Researcher: The starting design is an antibody Fv against sensory rhodopsin transducer.

Target: MEAYGEKVWLIPDAYFPTYSSGRFPSHEAVCLLNTGERDANVELTLFFEEREPLTGFCVTCPAARTRHVRMDQLKSEEGHGIPAGVPYSILVQSDIPIVVQYSRMDTTQAEMALMTTMAYQGNGNGR

Starting design: VH: EVQLVQSGAEVKKPGESLKISCKGSGYTFSDSVIAWVRQMPGKGLEWMGMINLPYDHTRYSPSFQGQVTISADKSITTAYLQWSSLKASDTAMYYCARGDLDDPSLLDYWGQGTLVTVSS VL: DIVMTQTPLSSPVTLGQPASISCRSSQSLVRPFIRPRLSWLQQRPGQPPRLLIYKVTDRASGVPDRFSGSGAGTDFTLKISRVEAEDVGVYYCMQGRKLPYTFGGGTKVEIK

Folding the sequences together gives this model.
Amino acid sequence: MEAYGEKVWLIPDAYFPTYSSGRFPSHEAVCLLNTGERDANVELTLFFEEREPLTGFCVTCPAARTRHVRMDQLKSEEGHGIPAGVPYSILVQSDIPIVVQYSRMDTTQAEMALMTTMAYQGNGNGR
Amino acid sequence: EVQLVQSGAEVKKPGESLKISCKGSGYTFSDSVIAWVRQMPGKGLEWMGMINLPYDHTRYSPSFQGQVTISADKSITTAYLQWSSLKASDTAMYYCARGDLDDPSLLDYWGQGTLVTVSS
Amino acid sequence: DIVMTQTPLSSPVTLGQPASISCRSSQSLVRPFIRPRLSWLQQRPGQPPRLLIYKVTDRASGVPDRFSGSGAGTDFTLKISRVEAEDVGVYYCMQGRKLPYTFGGGTKVEIK
């Protein structure tokens, strides 16, 4: 039985604030669920309004596990971090089916804002 | 103008430590990558590793992993390459080069090189 | 590791004549969404390397237009349309597709 989910997911609106207030730092998470029997090898590609895409953000989600990827802690294979203060989009590609959720906590002021959404399923047909 | 100025030639004995430097000027040092490249006498170029300065992230070629340490001090715009215990086979010319943040393999400015000689 | 193989090892050239240097990678340098990371470097005698070409075809600042790069996939070429005395030196290709980044073995261009 194949793992539940899809191999391609899209998150059109992501943003990491440059500043935090209070006890809780602002952050984003891309949450991965792997219901399969082997490790999922996942690559994130970032798209921007004013610059070329950034690639090489690779993570592993172990078999039968979840992984909550903190975008503010993620580095590409070449050491590039997620640019702060710039809107971006995320393409998530996995070698086995997974399920993807995105969350953002904005603590730039005392009245914290939290948003979460399921990623949009990229059809396996690629068209 | 962009410049990378390296520390002077070194003559060392096996087993000694060494730290060579690469000082950048004429650009925002902390927004770039510094790579280190070895050239053994009469040989070609070897990529040793790099430090991604905005993110304080180092990567090493497997051939040099555990053999050298790459570091930087952003306050004085200087990158370093260091050995804890030199070997005769470390005799070579060592270059630093500035890499593009988005493409760290794009080495657009190079230091003059530091000749390291390790002999008994 | 991606192996970069350069040919020829030595290229003696008459002044004013063209030179052509080949570089072949052991794996494709194609990447989705971004241009291939293939650079050409020049090392004149007694000098550090100098960037000539990046992203296969783009000339670095201050590089004369007699230098041109071409290629795709695994096969890349540096051409010098008219060799001048100052072009003597060793030329290296370099891939940035995968860590560790790797250079070709070098091609010596010399005047005959």
């Amino acid at each position: 039985m194949e793992a539940y989910g899809e191999k391609v997911w899209l998150i059109p609106d992501a943003y990491f604030p440059t500043y935090s207030s209070g006890r809780f730092p602002s952050h984003e998470a891309v949450c991965l669920l792997n219901t399969g029997e082997r490790d999922a090898n996942v690559e994130l590609t970032l798209f921007f309004e004013e610059r070329e895409p950034l690639t090489g953000f690779c993570v592993t989600c172990p078999a039968a596990r979840t992984r909550h990827v903190r975008m503010d802690q993620l580095k590409s294979e070449e050491g590039h971090g997620i640019p702060a203060g710039v809107p971006y989009s995320i393409l998530v590609q996995s070698d086995i089916p997974i399920v993807v959720q995105y969350s953002r906590m904005d603590t730039t002021q005392a009245e914290m804002a939290l948003m979460t959404t399921m990623a949009y399923q990229g059809n396996g047909n690629g068209r | 103008e962009v410049q990378l100025v390296q520390s002077g030639a070194e003559v060392k004995k096996p087993g000694e430590s060494l730290k060579i430097s690469c000082k950048g000027s004429g650009y925002t040092f902390s927004d770039s990558v510094i790579a280190w490249v070895r050239q053994m006498p009469g040989k070609g170029l070897e990529w040793m590793g790099m430090i991604n300065l905005p993110y304080d992230h180092t990567r090493y070629s497997p051939s040099f992993q555990g053999q050298v340490t790459i570091s930087a001090d952003k306050s004085i715009t200087t990158a370093y390459l260091q050995w804890s215990s030199l070997k005769a086979s470390d005799t070579a010319m060592y270059y630093c080069a500035r890499g593009d943040l988005d493409d760290p393999s794009l080495l657009d400015y190079w230091g003059q090189g530091t000749l390291v000689t390790v002999s008994s | 590791d991606i192996v970069m193989t350069q040919t020829p090892l030595s290229s003696p050239v008459t002044l004013g004549q063209p030179a052509s240097i080949s570089c072949r990678s052991s794996q494709s340098l194609v990447r989705p969404f971004i241009r291939p990371r293939l650079s050409w470097l020049q090392q004149r005698p007694g000098q550090p390397p100098r960037l000539l070409i990046y992203k296969v075809t783009d000339r670095a600042s201050g590089v004369p237009d007699r230098f041109s790069g071409s290629g795709a996939g695994t096969d890349f070429t540096l051409k010098i349309s008219r060799v001048e005395a100052e072009d003597v030196g060793v030329y290296y290709c370099m891939q940035g597709r995968k860590l560790p980044y790797t250079f070709g073995g070098g091609t010596k261009v010399e005047i005959k």

How does it sit?

Modeller: Every structure and binding effect here is computed, not measured. Numbering runs sequentially along each chain.

The heavy chain meets the target loop from Lys75 to Gly81, while heavy-chain Asp102 forms a salt bridge with target Arg51. Both chains surround target Glu78, which takes a salt bridge from light-chain Arg37 and a hydrogen bond from light-chain Tyr101. Light-chain Phe33 rests on target Thr45, Phe47, Pro53 and Leu91. This design is our first incumbent, the best so far, on which each round builds.

Researcher: Is heavy-chain L101Y harmful or helpful to the complex?

Modeller: Harmful, by prediction. Leu101, in CDR-H3, lies against target His80. With tyrosine, no reliable pose emerges, so it is only a guess that the larger ring fits poorly. Leucine stays.

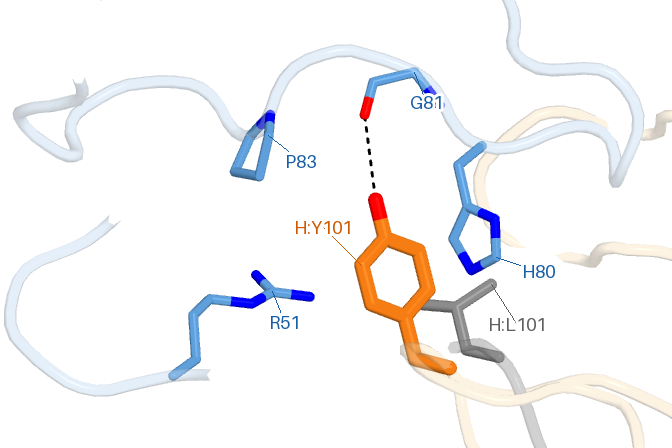
Heavy-chain L101Y, with the old side chain gray, the new one orange, and target Arg51, His80, Gly81 and Pro83 blue. Only one of the repeated predictions is pictured each time, with dashes for its possible hydrogen bonds; the description keeps to bonds found in a majority of the models.

Researcher: Is heavy-chain D102T worth making?

Modeller: Probably not; binding is predicted to fall. Asp102 pairs with target Arg51 and hydrogen-bonds to target His80. Threonine lacks the charge for that pairing, a plausible cost, though the variant cannot be placed with confidence.

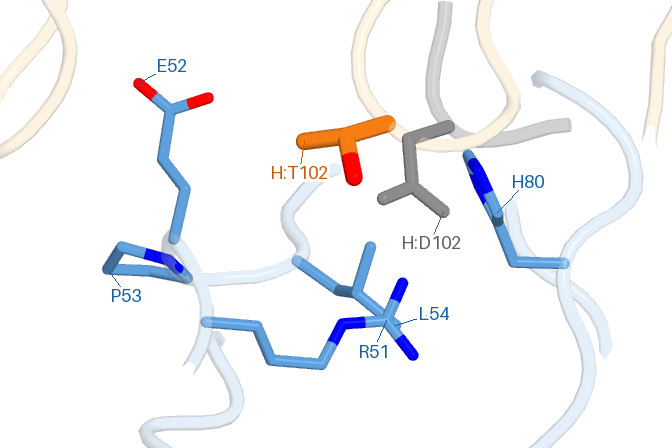
Heavy-chain D102T beside target Arg51, Leu54 and His80.

Researcher: What happens to binding with heavy-chain N52L?

Modeller: Predicted binding increases. Asn52, in CDR-H2, only grazes target Glu78, Gly79 and His80, whereas leucine settles against the latter two. Heavy-chain Tyr55 and His57 gain hydrogen bonds to the target backbone, although heavy-chain Leu101 and Asp102 lose contacts with target His80. A nonpolar side chain may seat this loop better. This becomes the incumbent.

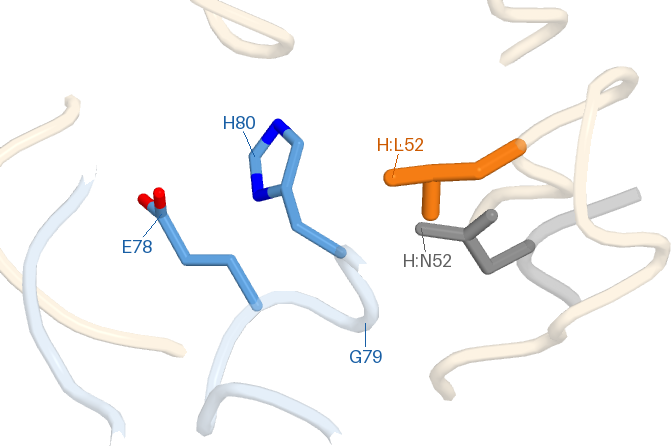
Heavy-chain N52L beside target Glu78, Gly79 and His80.

Researcher: A colleague thinks heavy-chain H57Y binds more poorly than the incumbent. Is that so?

Modeller: Yes, far more poorly in the prediction. His57, in CDR-H2, touches target Lys75 and Gly79 and hydrogen-bonds to the Gly79 backbone. Tyrosine may be too long to reproduce that bond, but there is no dependable pose to check.

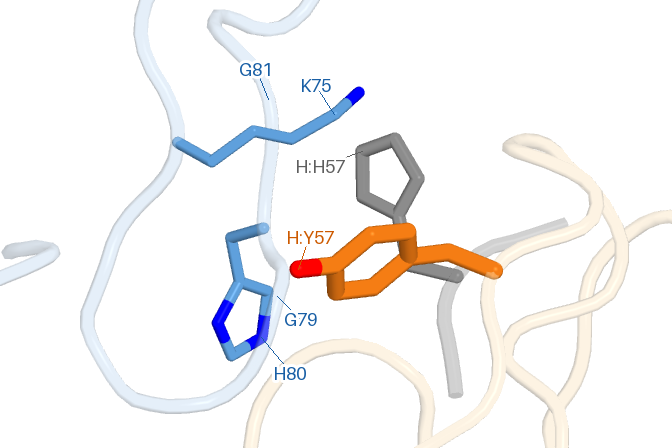
Heavy-chain H57Y near target Lys75, Gly79 and His80.

Researcher: Would you expect heavy-chain L52N+H57Y with light-chain R35K to loosen the hold?

Modeller: Yes, the modelled hold loosens greatly. Heavy-chain Asn52 trades leucine's packing for a hydrogen bond to the target Glu78 backbone. Heavy-chain Tyr57 lies against target Glu78 and Gly79 without histidine's backbone bond, and light-chain Lys35 loses a faint contact with target Glu52. Both heavy-chain residues fare worse in single comparisons, so both probably contribute.

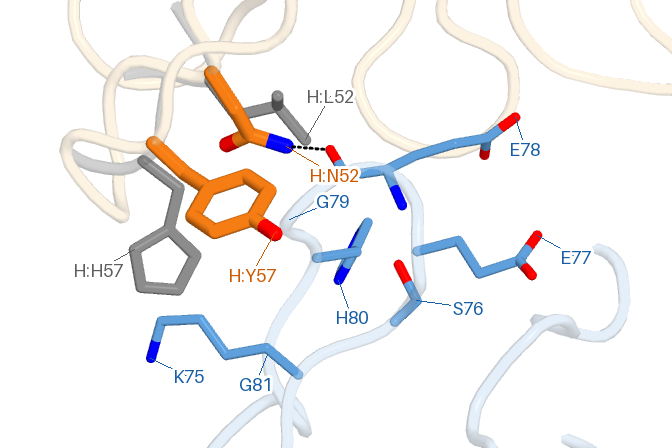
Heavy-chain L52N+H57Y along target Lys75 to Gly81.

Researcher: Does heavy-chain Y55I help or harm?

Modeller: It is predicted to do serious harm. Tyr55, in CDR-H2, covers target His80 and Gly81 and hydrogen-bonds to the Gly81 backbone. The isoleucine variant has no trustworthy pose; perhaps a flat ring suits the surface around a glycine better than a branched side chain.

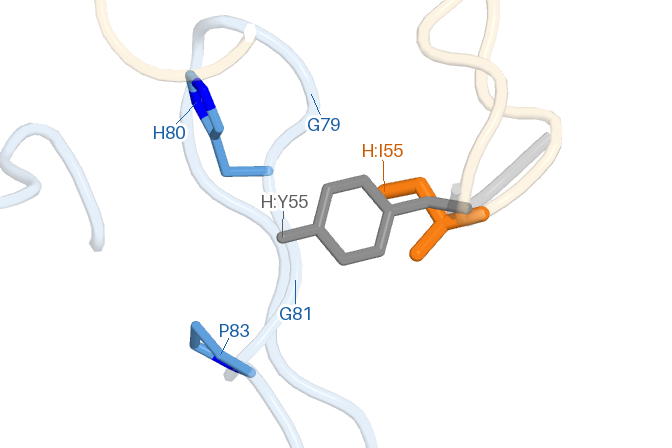
Heavy-chain Y55I laid onto the earlier design's pose, with target Gly79, His80, Gly81 and Pro83.

Researcher: Would light-chain R31I be worthwhile?

Modeller: Probably not, as computed binding drops. Arg31, in CDR-L1, hydrogen-bonds to target Thr55, which isoleucine only brushes. The cost could come from the lost bond or from isoleucine itself.

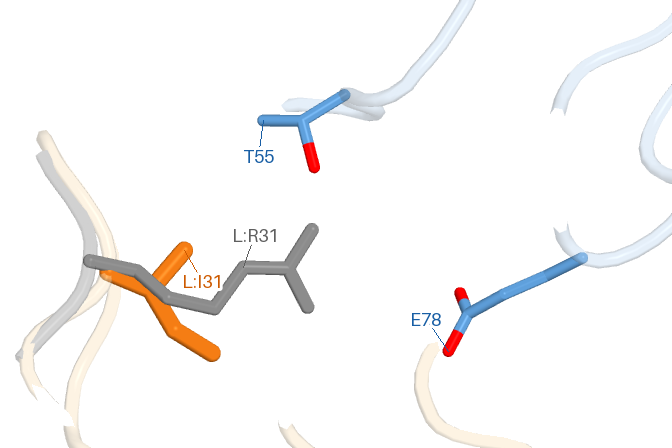
Light-chain R31I with target Thr55 and Glu78.

Researcher: What does heavy-chain L52N+D102Y with light-chain R35K do?

Modeller: Predicted binding decreases. Heavy-chain Tyr102 replaces the salt bridge with packing against target Arg51, Leu54 and His80, and light-chain Lys35 makes a backbone hydrogen bond to target Glu52. Heavy-chain Asn52 touches target Gly79 but no longer His80, and heavy-chain His57 loses its bond to the target backbone. Undoing N52L may explain the decline, so Tyr102 cannot be judged separately.

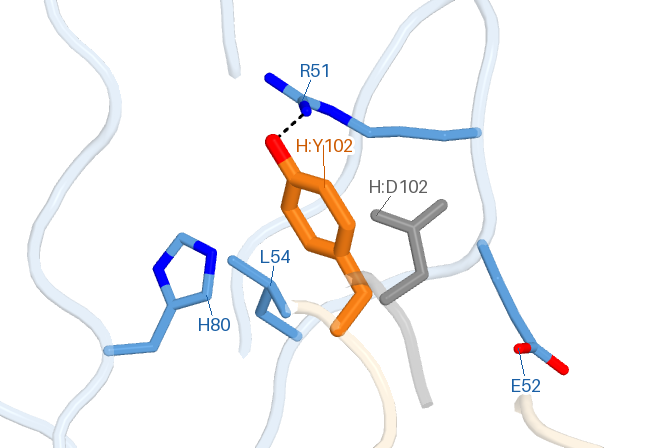
Heavy-chain D102Y among target Arg51, Glu52, Leu54 and His80.

Researcher: My colleague expects weaker binding from heavy-chain Y55T with light-chain R31N+K55T. Do you agree?

Modeller: Yes, that is the prediction. Heavy-chain Thr55 leaves target His80 and Gly81 for Lys75 and the Gly79 backbone, to which heavy-chain His57 no longer bonds. Light-chain Asn31 scarcely reaches target Thr55, and light-chain Thr55, in CDR-L2, loses a marginal contact with target Glu52. The missing ring is a reasonable suspect, but it is not isolated.

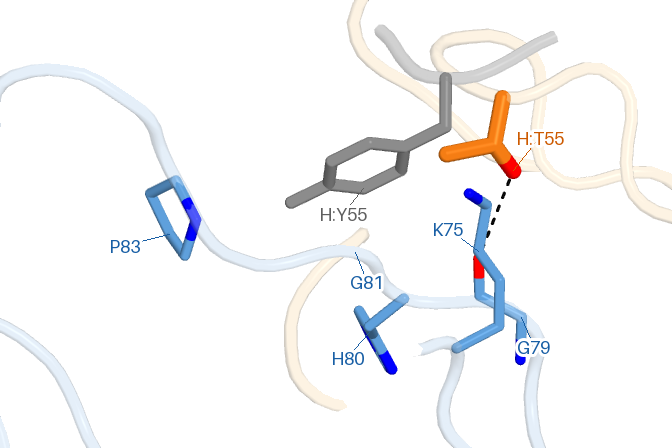
Heavy-chain Y55T near target Lys75, Gly79, His80 and Gly81.

Researcher: Would heavy-chain D56S+H57N+D102F loosen the hold?

Modeller: No, it tightens in the model. Phe102 gives up the salt bridge and lies against target Phe48, Arg51 and Leu54, suggesting that this patch welcomes a hydrophobic ring. Asn57 preserves histidine's contacts, including the backbone bond, and position 56 has no steady target contact before or after. Light-chain Ile34 loses contact with target Glu52. No single substitution can take the credit, and all three join N52L in the incumbent.

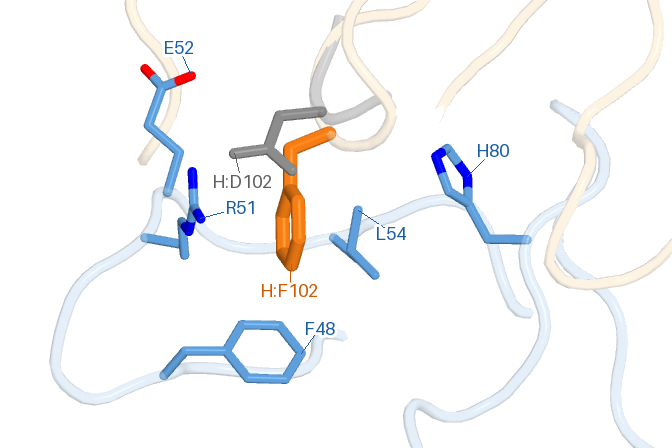
Heavy-chain D102F among target Phe48, Arg51 and Leu54.

Researcher: Is heavy-chain R59Y with light-chain I34L+K55R helpful or harmful?

Modeller: Very harmful, as computed. In the incumbent, heavy-chain Arg59 of CDR-H2 hydrogen-bonds to the backbone of target Ser76 and Glu77. Light-chain Ile34 touches target Thr55, and light-chain Lys55 forms a salt bridge with target Glu52. Tyrosine cannot match arginine's several hydrogen-bond donors, but without a credible pose the cause stays open.

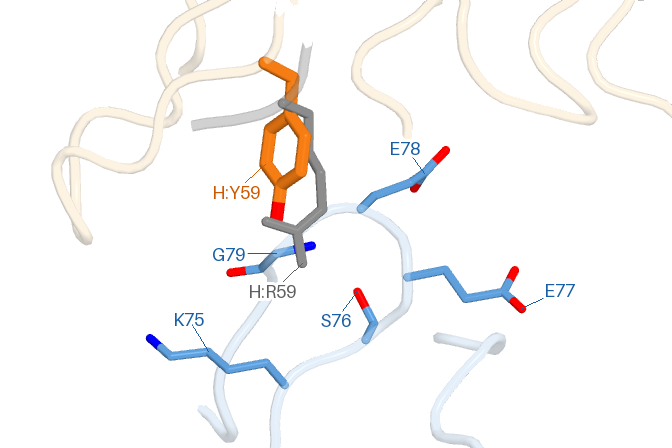
Heavy-chain R59Y along target Lys75 to Gly79.

Researcher: Is heavy-chain N57V with light-chain I34Y+L99H worth it?

Modeller: Probably not; a large loss of binding is predicted. Light-chain Tyr34, in CDR-L1, gains hydrogen bonds to target Pro53 and Thr55. However, heavy-chain Val57 cannot keep the bond to target Gly79, light-chain His99 in CDR-L3 loses leucine's contact with target Glu78, and light-chain Arg37 loses its salt bridge there. The new bonds apparently cannot offset those losses.

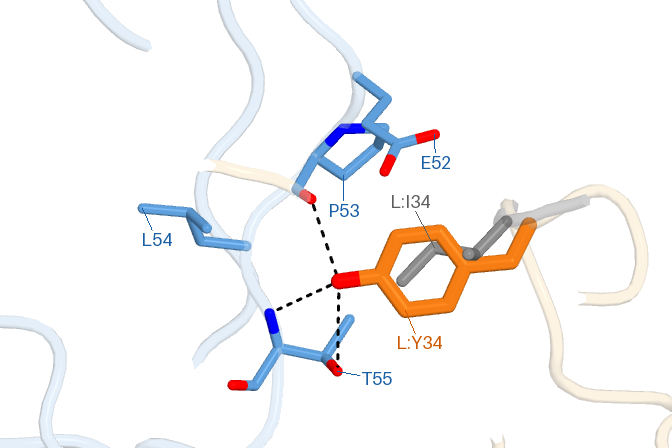
Light-chain I34Y beside target Glu52, Pro53, Leu54 and Thr55.

Researcher: What happens with light-chain F33Y?

Modeller: Predicted binding stays about level. Either ring at this CDR-L1 position rests on Phe47 and Leu91 in the target's strands, so the hydroxyl seems to add little. Light-chain Ile34 loses its contact with target Thr55. The incumbent keeps phenylalanine.

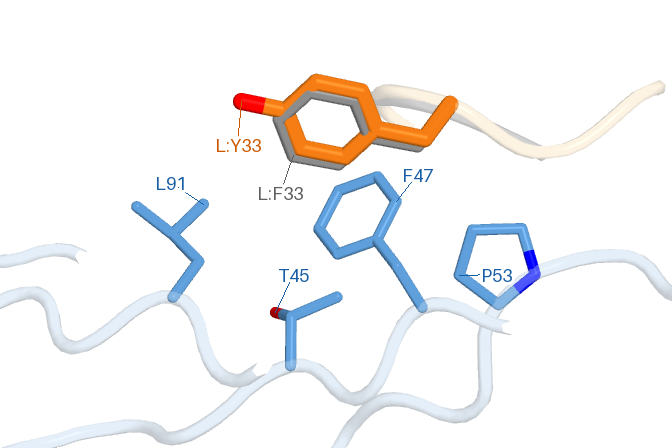
Light-chain F33Y with target Thr45, Phe47, Pro53 and Leu91.

Researcher: Does light-chain R31S bind more poorly, as my colleague suspects?

Modeller: No, computed binding is comparable, although serine loses the hydrogen bond to target Thr55 and makes no lasting contact. That bond looks dispensable here. The earlier R31I penalty may reflect isoleucine itself or the different incumbent; the contacts do not settle it. Arginine stays.

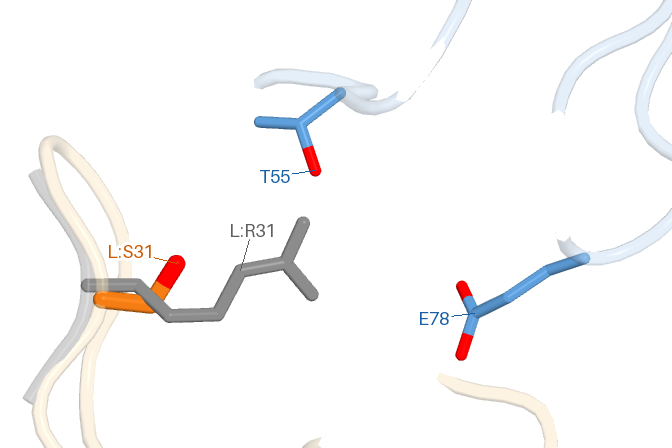
Light-chain R31S with target Thr55 and Glu78.

Researcher: Would heavy-chain F102T with light-chain R37Y+G96A weaken the grip?

Modeller: Yes, the predicted grip weakens sharply. The substitutions remove the ring lying on target Phe48, Arg51 and Leu54, and the CDR-L1 charge paired with target Glu78. They also add a methyl where light-chain Gly96 skims that glutamate. Any of these could matter, and no reliable pose distinguishes them.

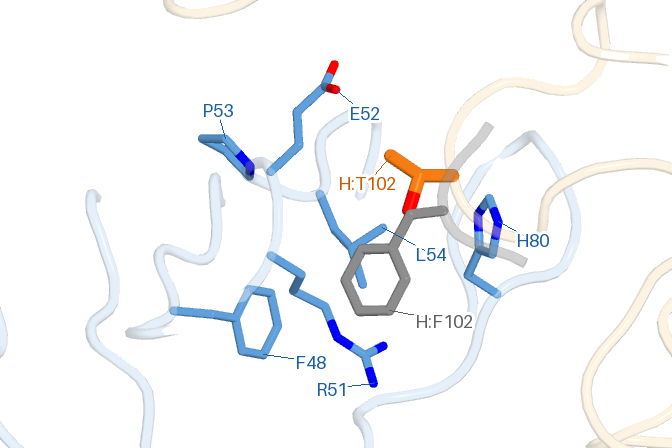
Heavy-chain F102T among target Phe48, Arg51 and Leu54.

Researcher: Is heavy-chain Y55W harmful or helpful?

Modeller: Helpful, by prediction. Tryptophan loses tyrosine's hydrogen bond to the target Gly81 backbone, but still covers His80 and Gly81 and extends to target Ile82 and Pro83. Given how isoleucine and threonine fare, broad aromatic packing seems to matter more than that bond. The incumbent takes this substitution.

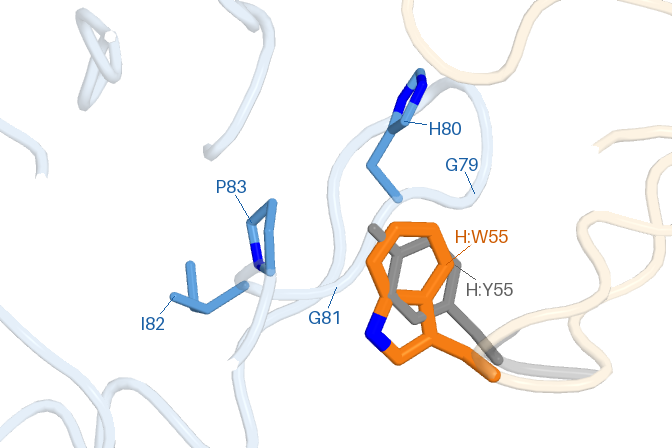
Heavy-chain Y55W beside target His80, Gly81, Ile82 and Pro83.

Researcher: And is heavy-chain M50V worth making?

Modeller: Not for binding; little change is expected. Met50, in CDR-H2, by now only grazes target Glu78, so there is probably little to lose when the shorter valine makes no steady contact. Methionine stays.

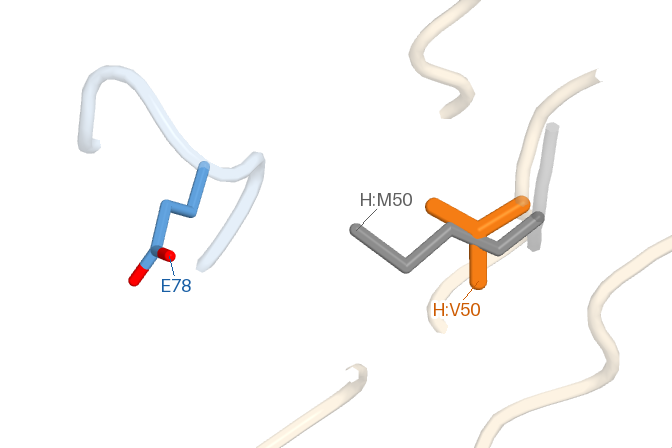
Heavy-chain M50V with target Glu78.

Researcher: Which design comes out best overall?

Modeller: The one carrying heavy-chain N52L+Y55W+D56S+H57N+D102F, with the light chain unchanged. It is predicted to bind far better than the start, and its interface is modelled with confidence.

Final design: VH: EVQLVQSGAEVKKPGESLKISCKGSGYTFSDSVIAWVRQMPGKGLEWMGMILLPWSNTRYSPSFQGQVTISADKSITTAYLQWSSLKASDTAMYYCARGDLFDPSLLDYWGQGTLVTVSS VL: DIVMTQTPLSSPVTLGQPASISCRSSQSLVRPFIRPRLSWLQQRPGQPPRLLIYKVTDRASGVPDRFSGSGAGTDFTLKISRVEAEDVGVYYCMQGRKLPYTFGGGTKVEIK

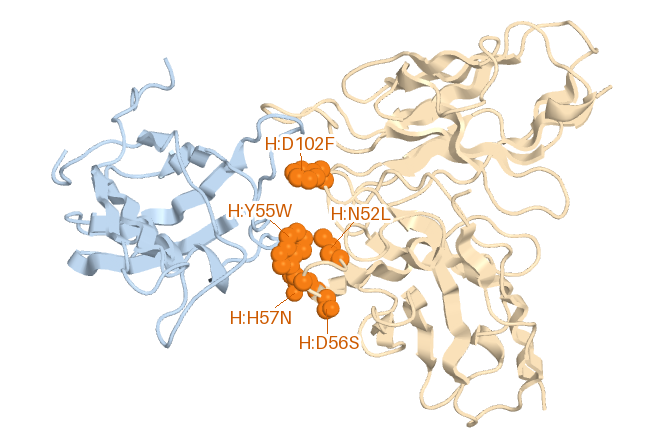
The whole final complex, with the target pale blue, the binder pale orange and side chains that differ from the start as orange spheres.

Researcher: So what does this target want from a binder?

Modeller: The predictions favor close packing and backbone hydrogen bonds along the target loop from Lys75 to Pro83. On the heavy chain, that means nonpolar leucine at 52 and a broad aromatic at 55, the two gains shown by single substitutions, with leucine retained at 101. Position 57 appears to need a compact hydrogen-bond donor, histidine or asparagine. Heavy-chain Arg59 against the target backbone and heavy-chain Phe102 on the patch around target Phe48 are also favored, though that evidence comes from combined substitutions.

On the light chain, the favored designs keep Arg37, Leu99 and Tyr101 around target Glu78, supplying charge, packing and a hydrogen bond. Either phenylalanine or tyrosine serves at light-chain 33, and light-chain Ser31 and heavy-chain Val50 are tolerated.

The predictions argue against tyrosine at heavy-chain 57 or 101, smaller branched residues at heavy-chain 55, threonine at heavy-chain 102 and isoleucine at light-chain 31. They also suggest avoiding combinations that gain hydrogen bonds elsewhere while giving up contacts with target Glu78 and Gly79.